# Design review: a helical minibinder against glycine cleavage system H protein

The starting design is a 63-residue minibinder that lays two helices against a bacterial glycine cleavage system H protein. Every structure and outcome described here is computed, and none rests on a binding measurement.

Target sequence: MSNKPEDLRYTKEHEWLKLDGESAYIGITEYAAEQLGDVVHVELPQPNDEFNKDEAFGVVESVKSVSDMYMPVSAKVIQSNESLLENAGIINEEPYNEGWIVKILITEPTELEDLMTHDQYKEFINDEL

Starting binder sequence: SLPTDEEIIEIRIRAVERRARRYRAAVRAGGSSERARNRVRRALRNFILAIIRFLEIVLELLQ

Predicted starting complex, target first:
Amino acid sequence: MSNKPEDLRYTKEHEWLKLDGESAYIGITEYAAEQLGDVVHVELPQPNDEFNKDEAFGVVESVKSVSDMYMPVSAKVIQSNESLLENAGIINEEPYNEGWIVKILITEPTELEDLMTHDQYKEFINDEL
Amino acid sequence: SLPTDEEIIEIRIRAVERRARRYRAAVRAGGSSERARNRVRRALRNFILAIIRFLEIVLELLQ
């Protein structure tokens, strides 16, 4: 099942969120992946780890940088994408699809209201240029 | 352009330092709840993993 960027919610830290009922998938945007360069390593949370909104939940590492990933909404981790442990470069190739990072159970649904739409995110990254 | 060995080491030193600061902050926040203890444990685990990653990278550079 492919995720269309238009259907996602976004953070200022370049994470995307795809709703799936009370759950969601989280990843980083194509823009973030391009800024990082070739992704070579990830640090992933464990199932049942709990995070507040904006708390660092993992790490993405490229040849030139080590960047935290921040939780878009308060959540409990359902599972991490363990394929990334074998091939982190999937994040560069398929950031919105096979490059998803964690699946979460949303614990504070009202926080979804704080996330940007795709159009808002595009304007946000254009203003940063 | 590719980072130099010194730049690679510095990037990883900073990653270790971030994790150390997060661990210390988790301890300072305290609390006796299971959630608070799990946050401290996770912060410590992440700090240890950052140290391990740093050592792995340095060993590769020394080959």

The site is a largely acidic surface of strands and loops. On binder helix 1, Ile11, Arg12 and Ala15 gather around target Val66. Binder Arg12 also pairs with target Glu61, while Arg18, Arg19 and Arg22 form salt bridges with target Asp68. Ahead of this helix, binder Pro3 rests on target Lys64.

On binder helix 2, Arg35 pairs with target Glu50, Arg39 and Arg42 with Glu55, and Arg53 with Glu61. Binder Arg45 lies against target Gln46. Each mutant below is built on the working design, the best one at that point, and is compared with it.

## The two helices and the target's Glu43 region

Introducing R12Y/R22K/A50N is predicted to lower binding. The mutant has no reliable pose, so only the old contacts can guide an explanation. Tyrosine cannot reproduce the salt bridge from binder Arg12 to target Glu61, and lysine offers target Asp68 fewer hydrogen-bonding groups than Arg22 does. Binder Ala50 only grazes target Glu43. Any of these substitutions could contribute, and the starting design stays.

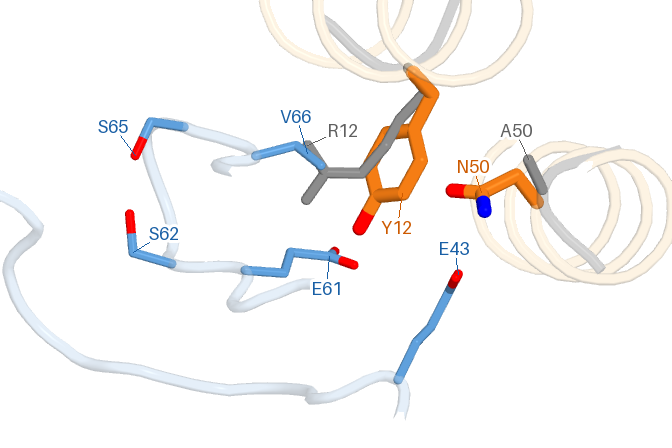
R12Y and A50N are laid onto the earlier pose near target Glu43, Glu61 and Val66, with old side chains in gray, new ones in orange and target residues in blue. Each close-up shows one of several predicted models, with close polar atoms joined by dashes; a bond that most other predictions lack is treated as absent in the text.

With N46F, predicted binding improves greatly. Binder Asn46 has no lasting contact with the target, whereas the phenylalanine settles against target Glu43, Leu44, Pro45 and Gly58. Neighboring binder Arg45 also gains a hydrogen bond to the backbone of target Leu44. The likely reason for the gain is that a broad, nonpolar ring covers surface that the small amide leaves unused. This mutant becomes the working design.

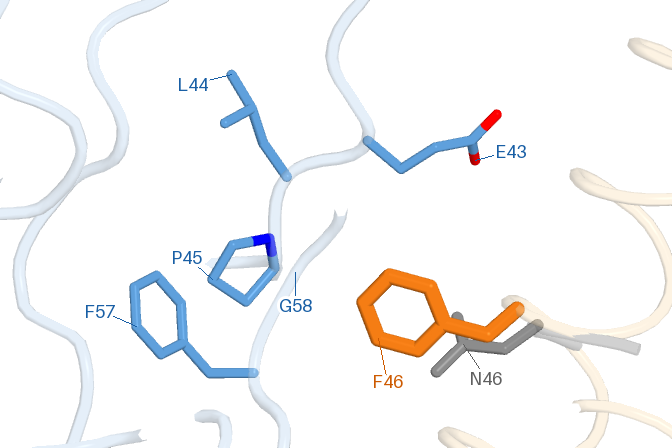
N46F is shown with target Glu43, Leu44, Pro45, Phe57 and Gly58.

The R39H/R53H mutant is predicted to bind the target far worse, and no dependable pose emerges. In the working design, binder Arg39 pairs with target Glu55, and Arg53 pairs with Glu61 while lying against His41. Histidine is shorter and mostly uncharged at neutral pH, so helix 2 probably loses salt bridges at widely separated points. Their individual worth remains unknown.

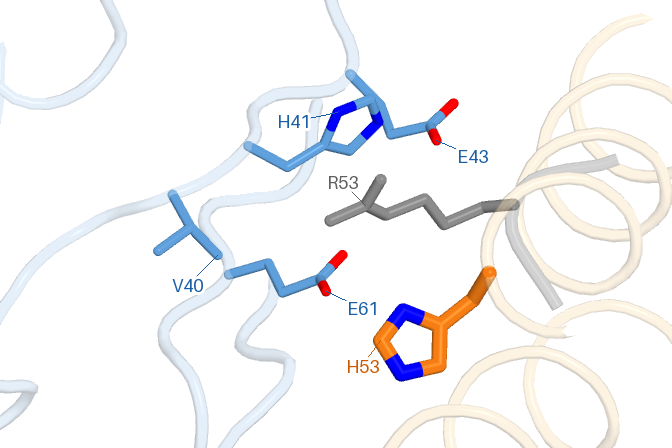
R53H is laid onto the earlier pose beside target Val40, His41, Glu43 and Glu61.

## Helix 2 and the contacts at Glu55 and Val66

L55F likely makes the binder looser than the working design. Neither leucine nor phenylalanine at binder position 55 holds a contact with the target, yet binder Ala15 loses its packing on target Val66. The larger ring may alter how the helices sit together, but the contacts do not establish a cause.

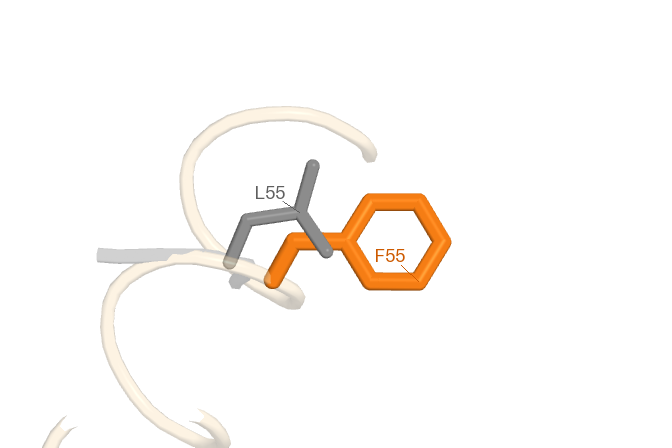
L55F is shown with no target residue close enough to be drawn.

For R39V/R42Y, the prediction is a large regression from the working design, with no trustworthy pose. Binder Arg42 normally packs against target Asp49 and Phe51, hydrogen-bonds to the backbone of Glu50 and joins Arg39 in pairing with Glu55. Valine and tyrosine are both uncharged, which plausibly leaves that glutamate without a partner.

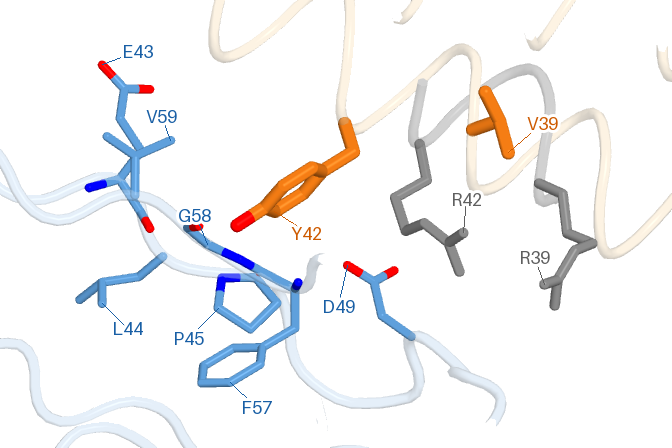
R42Y and R39V are laid onto the earlier pose, with target residues including Glu43, Pro45, Asp49 and Phe57.

P3L/R19T/R42N is expected to render the binder much less potent at binding. It too lacks a settled pose. The substitutions replace binder Pro3, which rests on target Val63 and Lys64, and remove the charges that Arg19 presents to target Asp68 and Arg42 to Glu55. Asparagine is probably too short to reproduce the varied contacts of Arg42, although the damage could come from any of these sites.

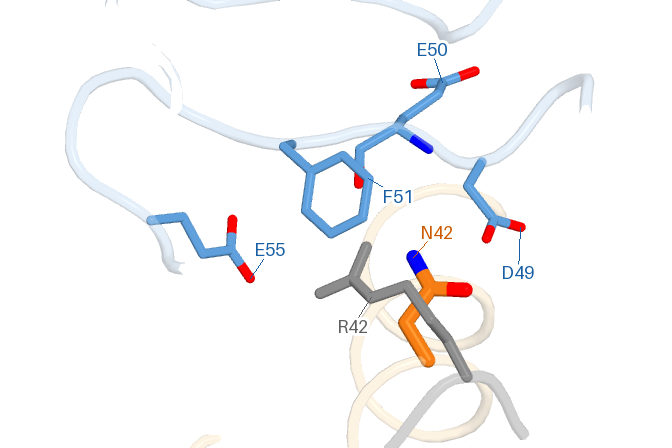
R42N is shown with target Asp49, Glu50, Phe51 and Glu55.

## The surfaces around Glu61 and Pro45

Introducing R12T alone is predicted to lower binding sharply, leaving no reliable pose. Binder Arg12 packs along target Glu61 and Val66 as well as forming a salt bridge with Glu61. Threonine gives up both reach and charge, and its branched side chain is less suited to a helix. The position clearly matters in the model, but this mutant cannot say which property counts most.

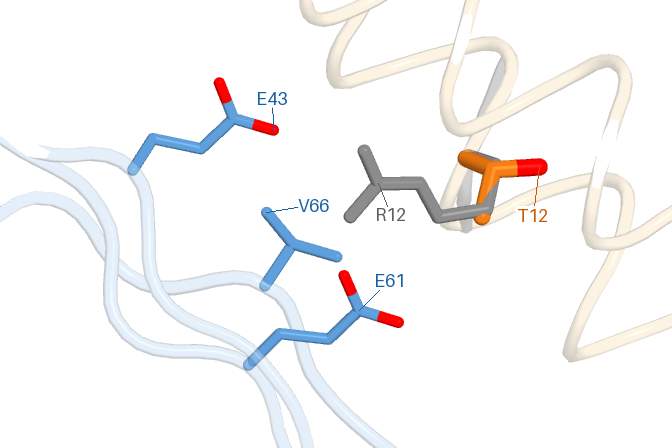
R12T is laid onto the earlier pose near target Glu43, Glu61 and Val66.

With F46K, computed binding suffers badly, and the binder cannot be placed with confidence. The ring at binder position 46, which covers target Glu43, Leu44, Pro45 and Gly58, gives way to a flexible, charged chain. Lysine might seem a natural partner for Glu43, but this spot appears to reward nonpolar coverage more than another positive charge.

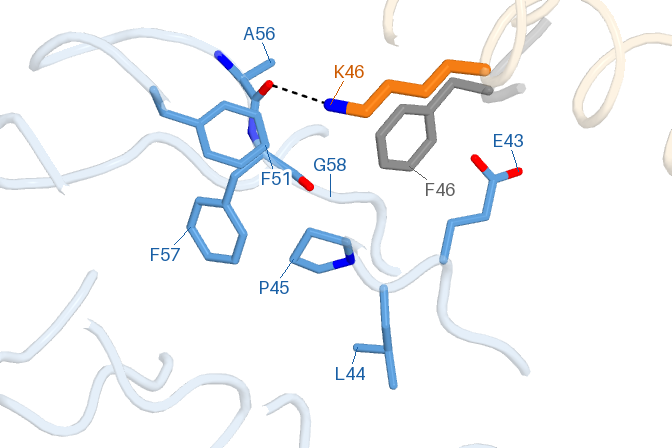
F46K is shown among target residues including Glu43, Leu44, Pro45, Phe51 and Phe57.

## Helix 2 along Glu43, Glu50 and Glu55

The R39L/L49K mutant is predicted to bind far worse, again without a dependable pose. Leucine cannot keep the salt bridge from binder Arg39 to target Glu55. At binder position 49, where leucine only brushes target Glu43, lysine offers a complementary charge, but any benefit fails to rescue the pair.

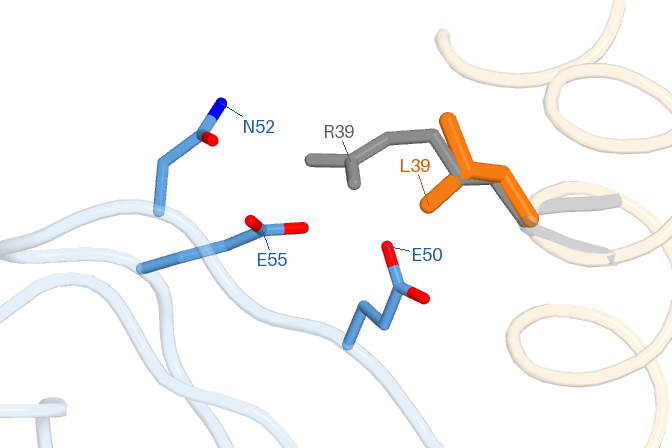
R39L is laid onto the earlier pose beside target Glu50, Asn52 and Glu55.

R35K/R39K/L49E likely makes the binder much looser than the working design. The lysines keep the salt bridges to target Glu50 and Glu55. Binder Lys35 loses the hydrogen bond to target Asn52, while Lys39 adds one to the backbone of Glu50. Binder Glu49, however, brings a negative charge close to target Glu43. That repulsion is a plausible cause, though it is not tested separately.

Nearby contacts also shift. Binder Arg45 and Phe46 both leave target Leu44, with Arg45 gaining a salt bridge to Asp49 and Phe46 reaching Phe51.

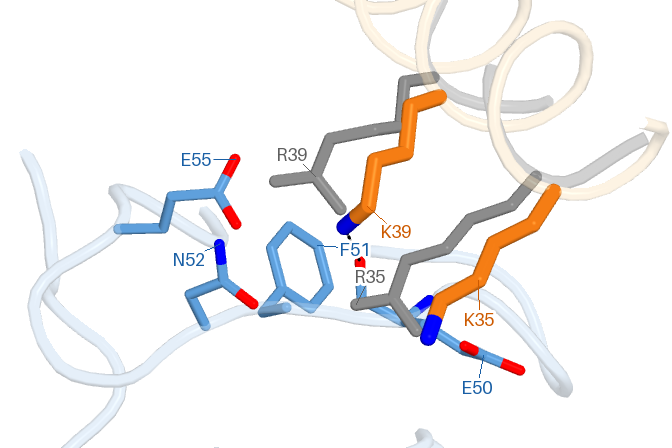
R39K and R35K are shown with target Glu50, Phe51, Asn52 and Glu55.

For T4S/I13L/L49Q, the prediction is an improvement on the working design. Binder positions 4 and 13 make no lasting target contact before or after, and Gln49, like the leucine, only skims target Glu43. The visible changes lie elsewhere: binder Arg45 and Phe46 leave target Leu44, Arg45 pairs with Asp49, and Phe46 packs against Phe51 and Phe57.

Better seating of the ring may help, but much of this shift also appears in the previous mutant, so the contacts explain the gain only partly. No single substitution can take the credit, and all three are carried forward.

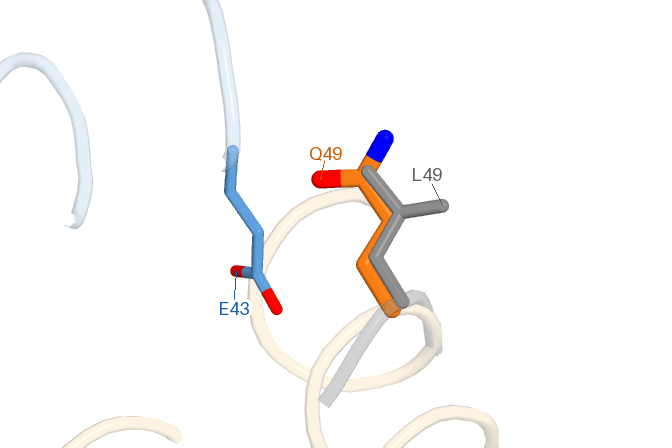
L49Q is shown beside target Glu43.

## Helix 1 at Glu61 and Val66

R12H/R14D is expected to render the binder more potent at binding. Binder His12 keeps the packing on target Glu61 and Val66. It gives up the arginine's salt bridge and the hydrogen bonds that Arg12 by now makes to the backbone of target Ser62 and Val63. Binder Pro3 also loses touch with Val63, and position 14 has no steady target contact in either form.

These contacts do not account for the gain. Set beside R12T, however, the result suggests that reaching Glu61 and Val66 matters more than carrying a charge. Both substitutions enter the working design.

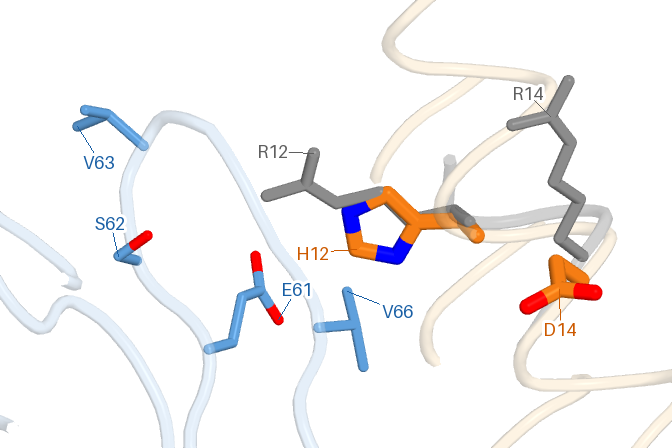
R12H and R14D are shown with target Glu61, Ser62, Val63 and Val66.

## The Asp49 and Phe51 patch and the helix 1 contacts

Introducing R42L/R45D/F46I is predicted to lower binding severely, and no convincing pose remains. Leucine removes the polar contacts of binder Arg42, and aspartate puts a like charge where Arg45 pairs with target Asp49. Isoleucine stays nonpolar but lacks the flat face that binder Phe46 presents to target Pro45, Phe51 and Phe57. Each is a credible contributor.

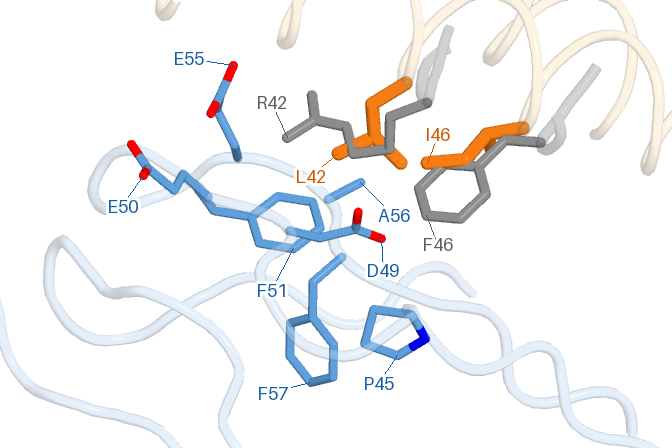
R42L and F46I are shown with target residues including Pro45, Asp49, Phe51, Glu55 and Phe57.

With S1P/I11F/F46S, predicted binding suffers greatly. Binder position 1 stays clear of the target, and Phe11 keeps the isoleucine's contacts with target Ser65 and Val66 while adding Lys64. Binder Ser46, by contrast, loses the packing on target Pro45, Phe51 and Phe57 and merely grazes Glu43. Given the single substitutions at position 46, loss of the ring is the likeliest explanation.

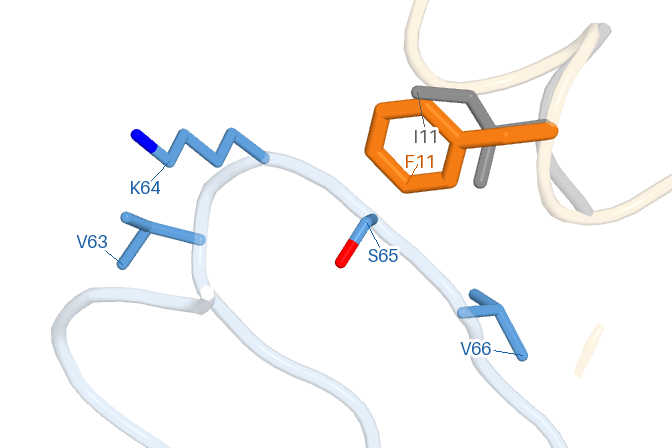
I11F is shown against target Val63, Lys64, Ser65 and Val66.

The H12F/R35Q/R42K mutant is predicted to bind far worse. Binder Phe12 and Lys42 keep their predecessors' contacts, but Gln35 loses the salt bridge to target Glu50. Elsewhere, binder Ala15 loses its packing on target Val66, Arg18 its hydrogen bond to that residue's backbone, and Phe46 its contact with Phe57. Binder Leu2 newly touches target Val63. The pattern suggests poorer seating of both helices, without identifying the substitution responsible.

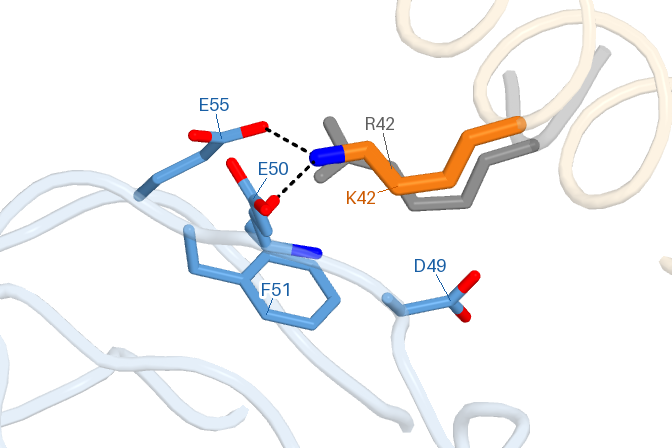
R42K is shown with target Asp49, Glu50, Phe51 and Glu55.

R45E likely makes the binder much looser than the working design. Binder Arg45 lies against target Gln46 and pairs with Asp49, whereas glutamate holds no contact, and neighboring binder Phe46 loses target Pro45. The charge reversal probably both removes an attraction and pushes this stretch of helix away from Asp49.

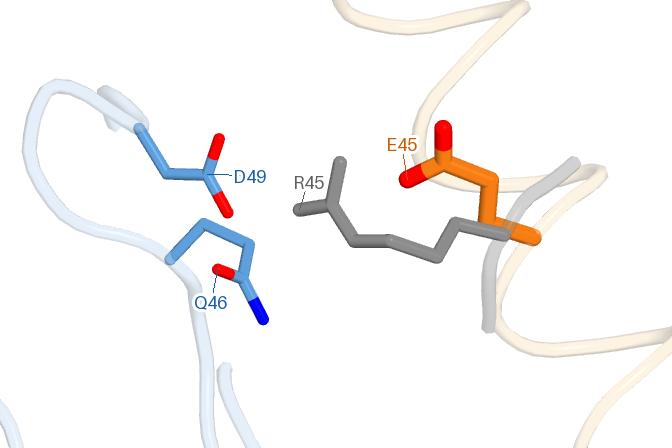
R45E is shown with target Gln46 and Asp49.

## The resulting design and the target's preferences

The best design carries T4S/R12H/I13L/R14D/N46F/L49Q. It is predicted to bind far better than the starting design, and its interface is modelled with confidence.

Final binder sequence: SLPSDEEIIEIHLDAVERRARRYRAAVRAGGSSERARNRVRRALRFFIQAIIRFLEIVLELLQ

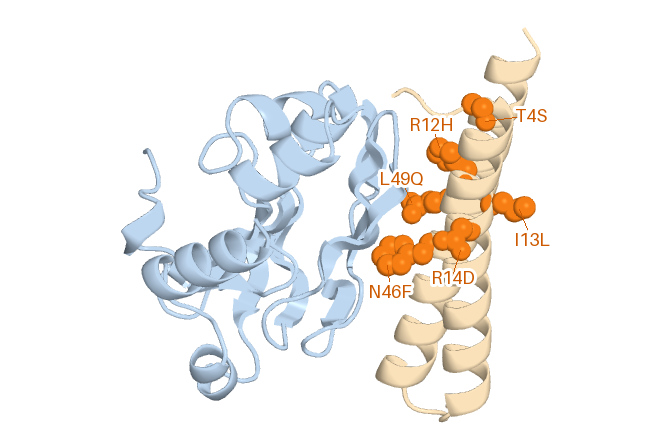
The final complex shows the target in pale blue and the binder in pale orange, with side chains that differ from the start as orange spheres.

The predictions favor an aromatic anchor surrounded by positive charge. The clearest preference is for phenylalanine at binder position 46, against target Pro45, Phe51 and Phe57. Beside it, Arg45 suits target Asp49. Binder Arg35, Arg39, Arg42 and Arg53 complement target Glu50, Glu55 and Glu61, although the evidence for each comes from combined substitutions.

On helix 1, the predictions favor a residue at binder position 12 that reaches target Glu61 and Val66. Histidine or arginine serves, while tyrosine and phenylalanine appear only in poorer combinations. The best design also keeps binder Ile11 and Ala15 on target Val66, and Arg18, Arg19 and Arg22 at target Asp68.

The predictions argue against small or charged residues at binder position 46, threonine at 12, phenylalanine at 55 and an acidic residue at 45. Less directly, they discourage stripping positive charge from helix 2 or placing glutamate at binder position 49, where neutral glutamine sits beside target Glu43 in the best design.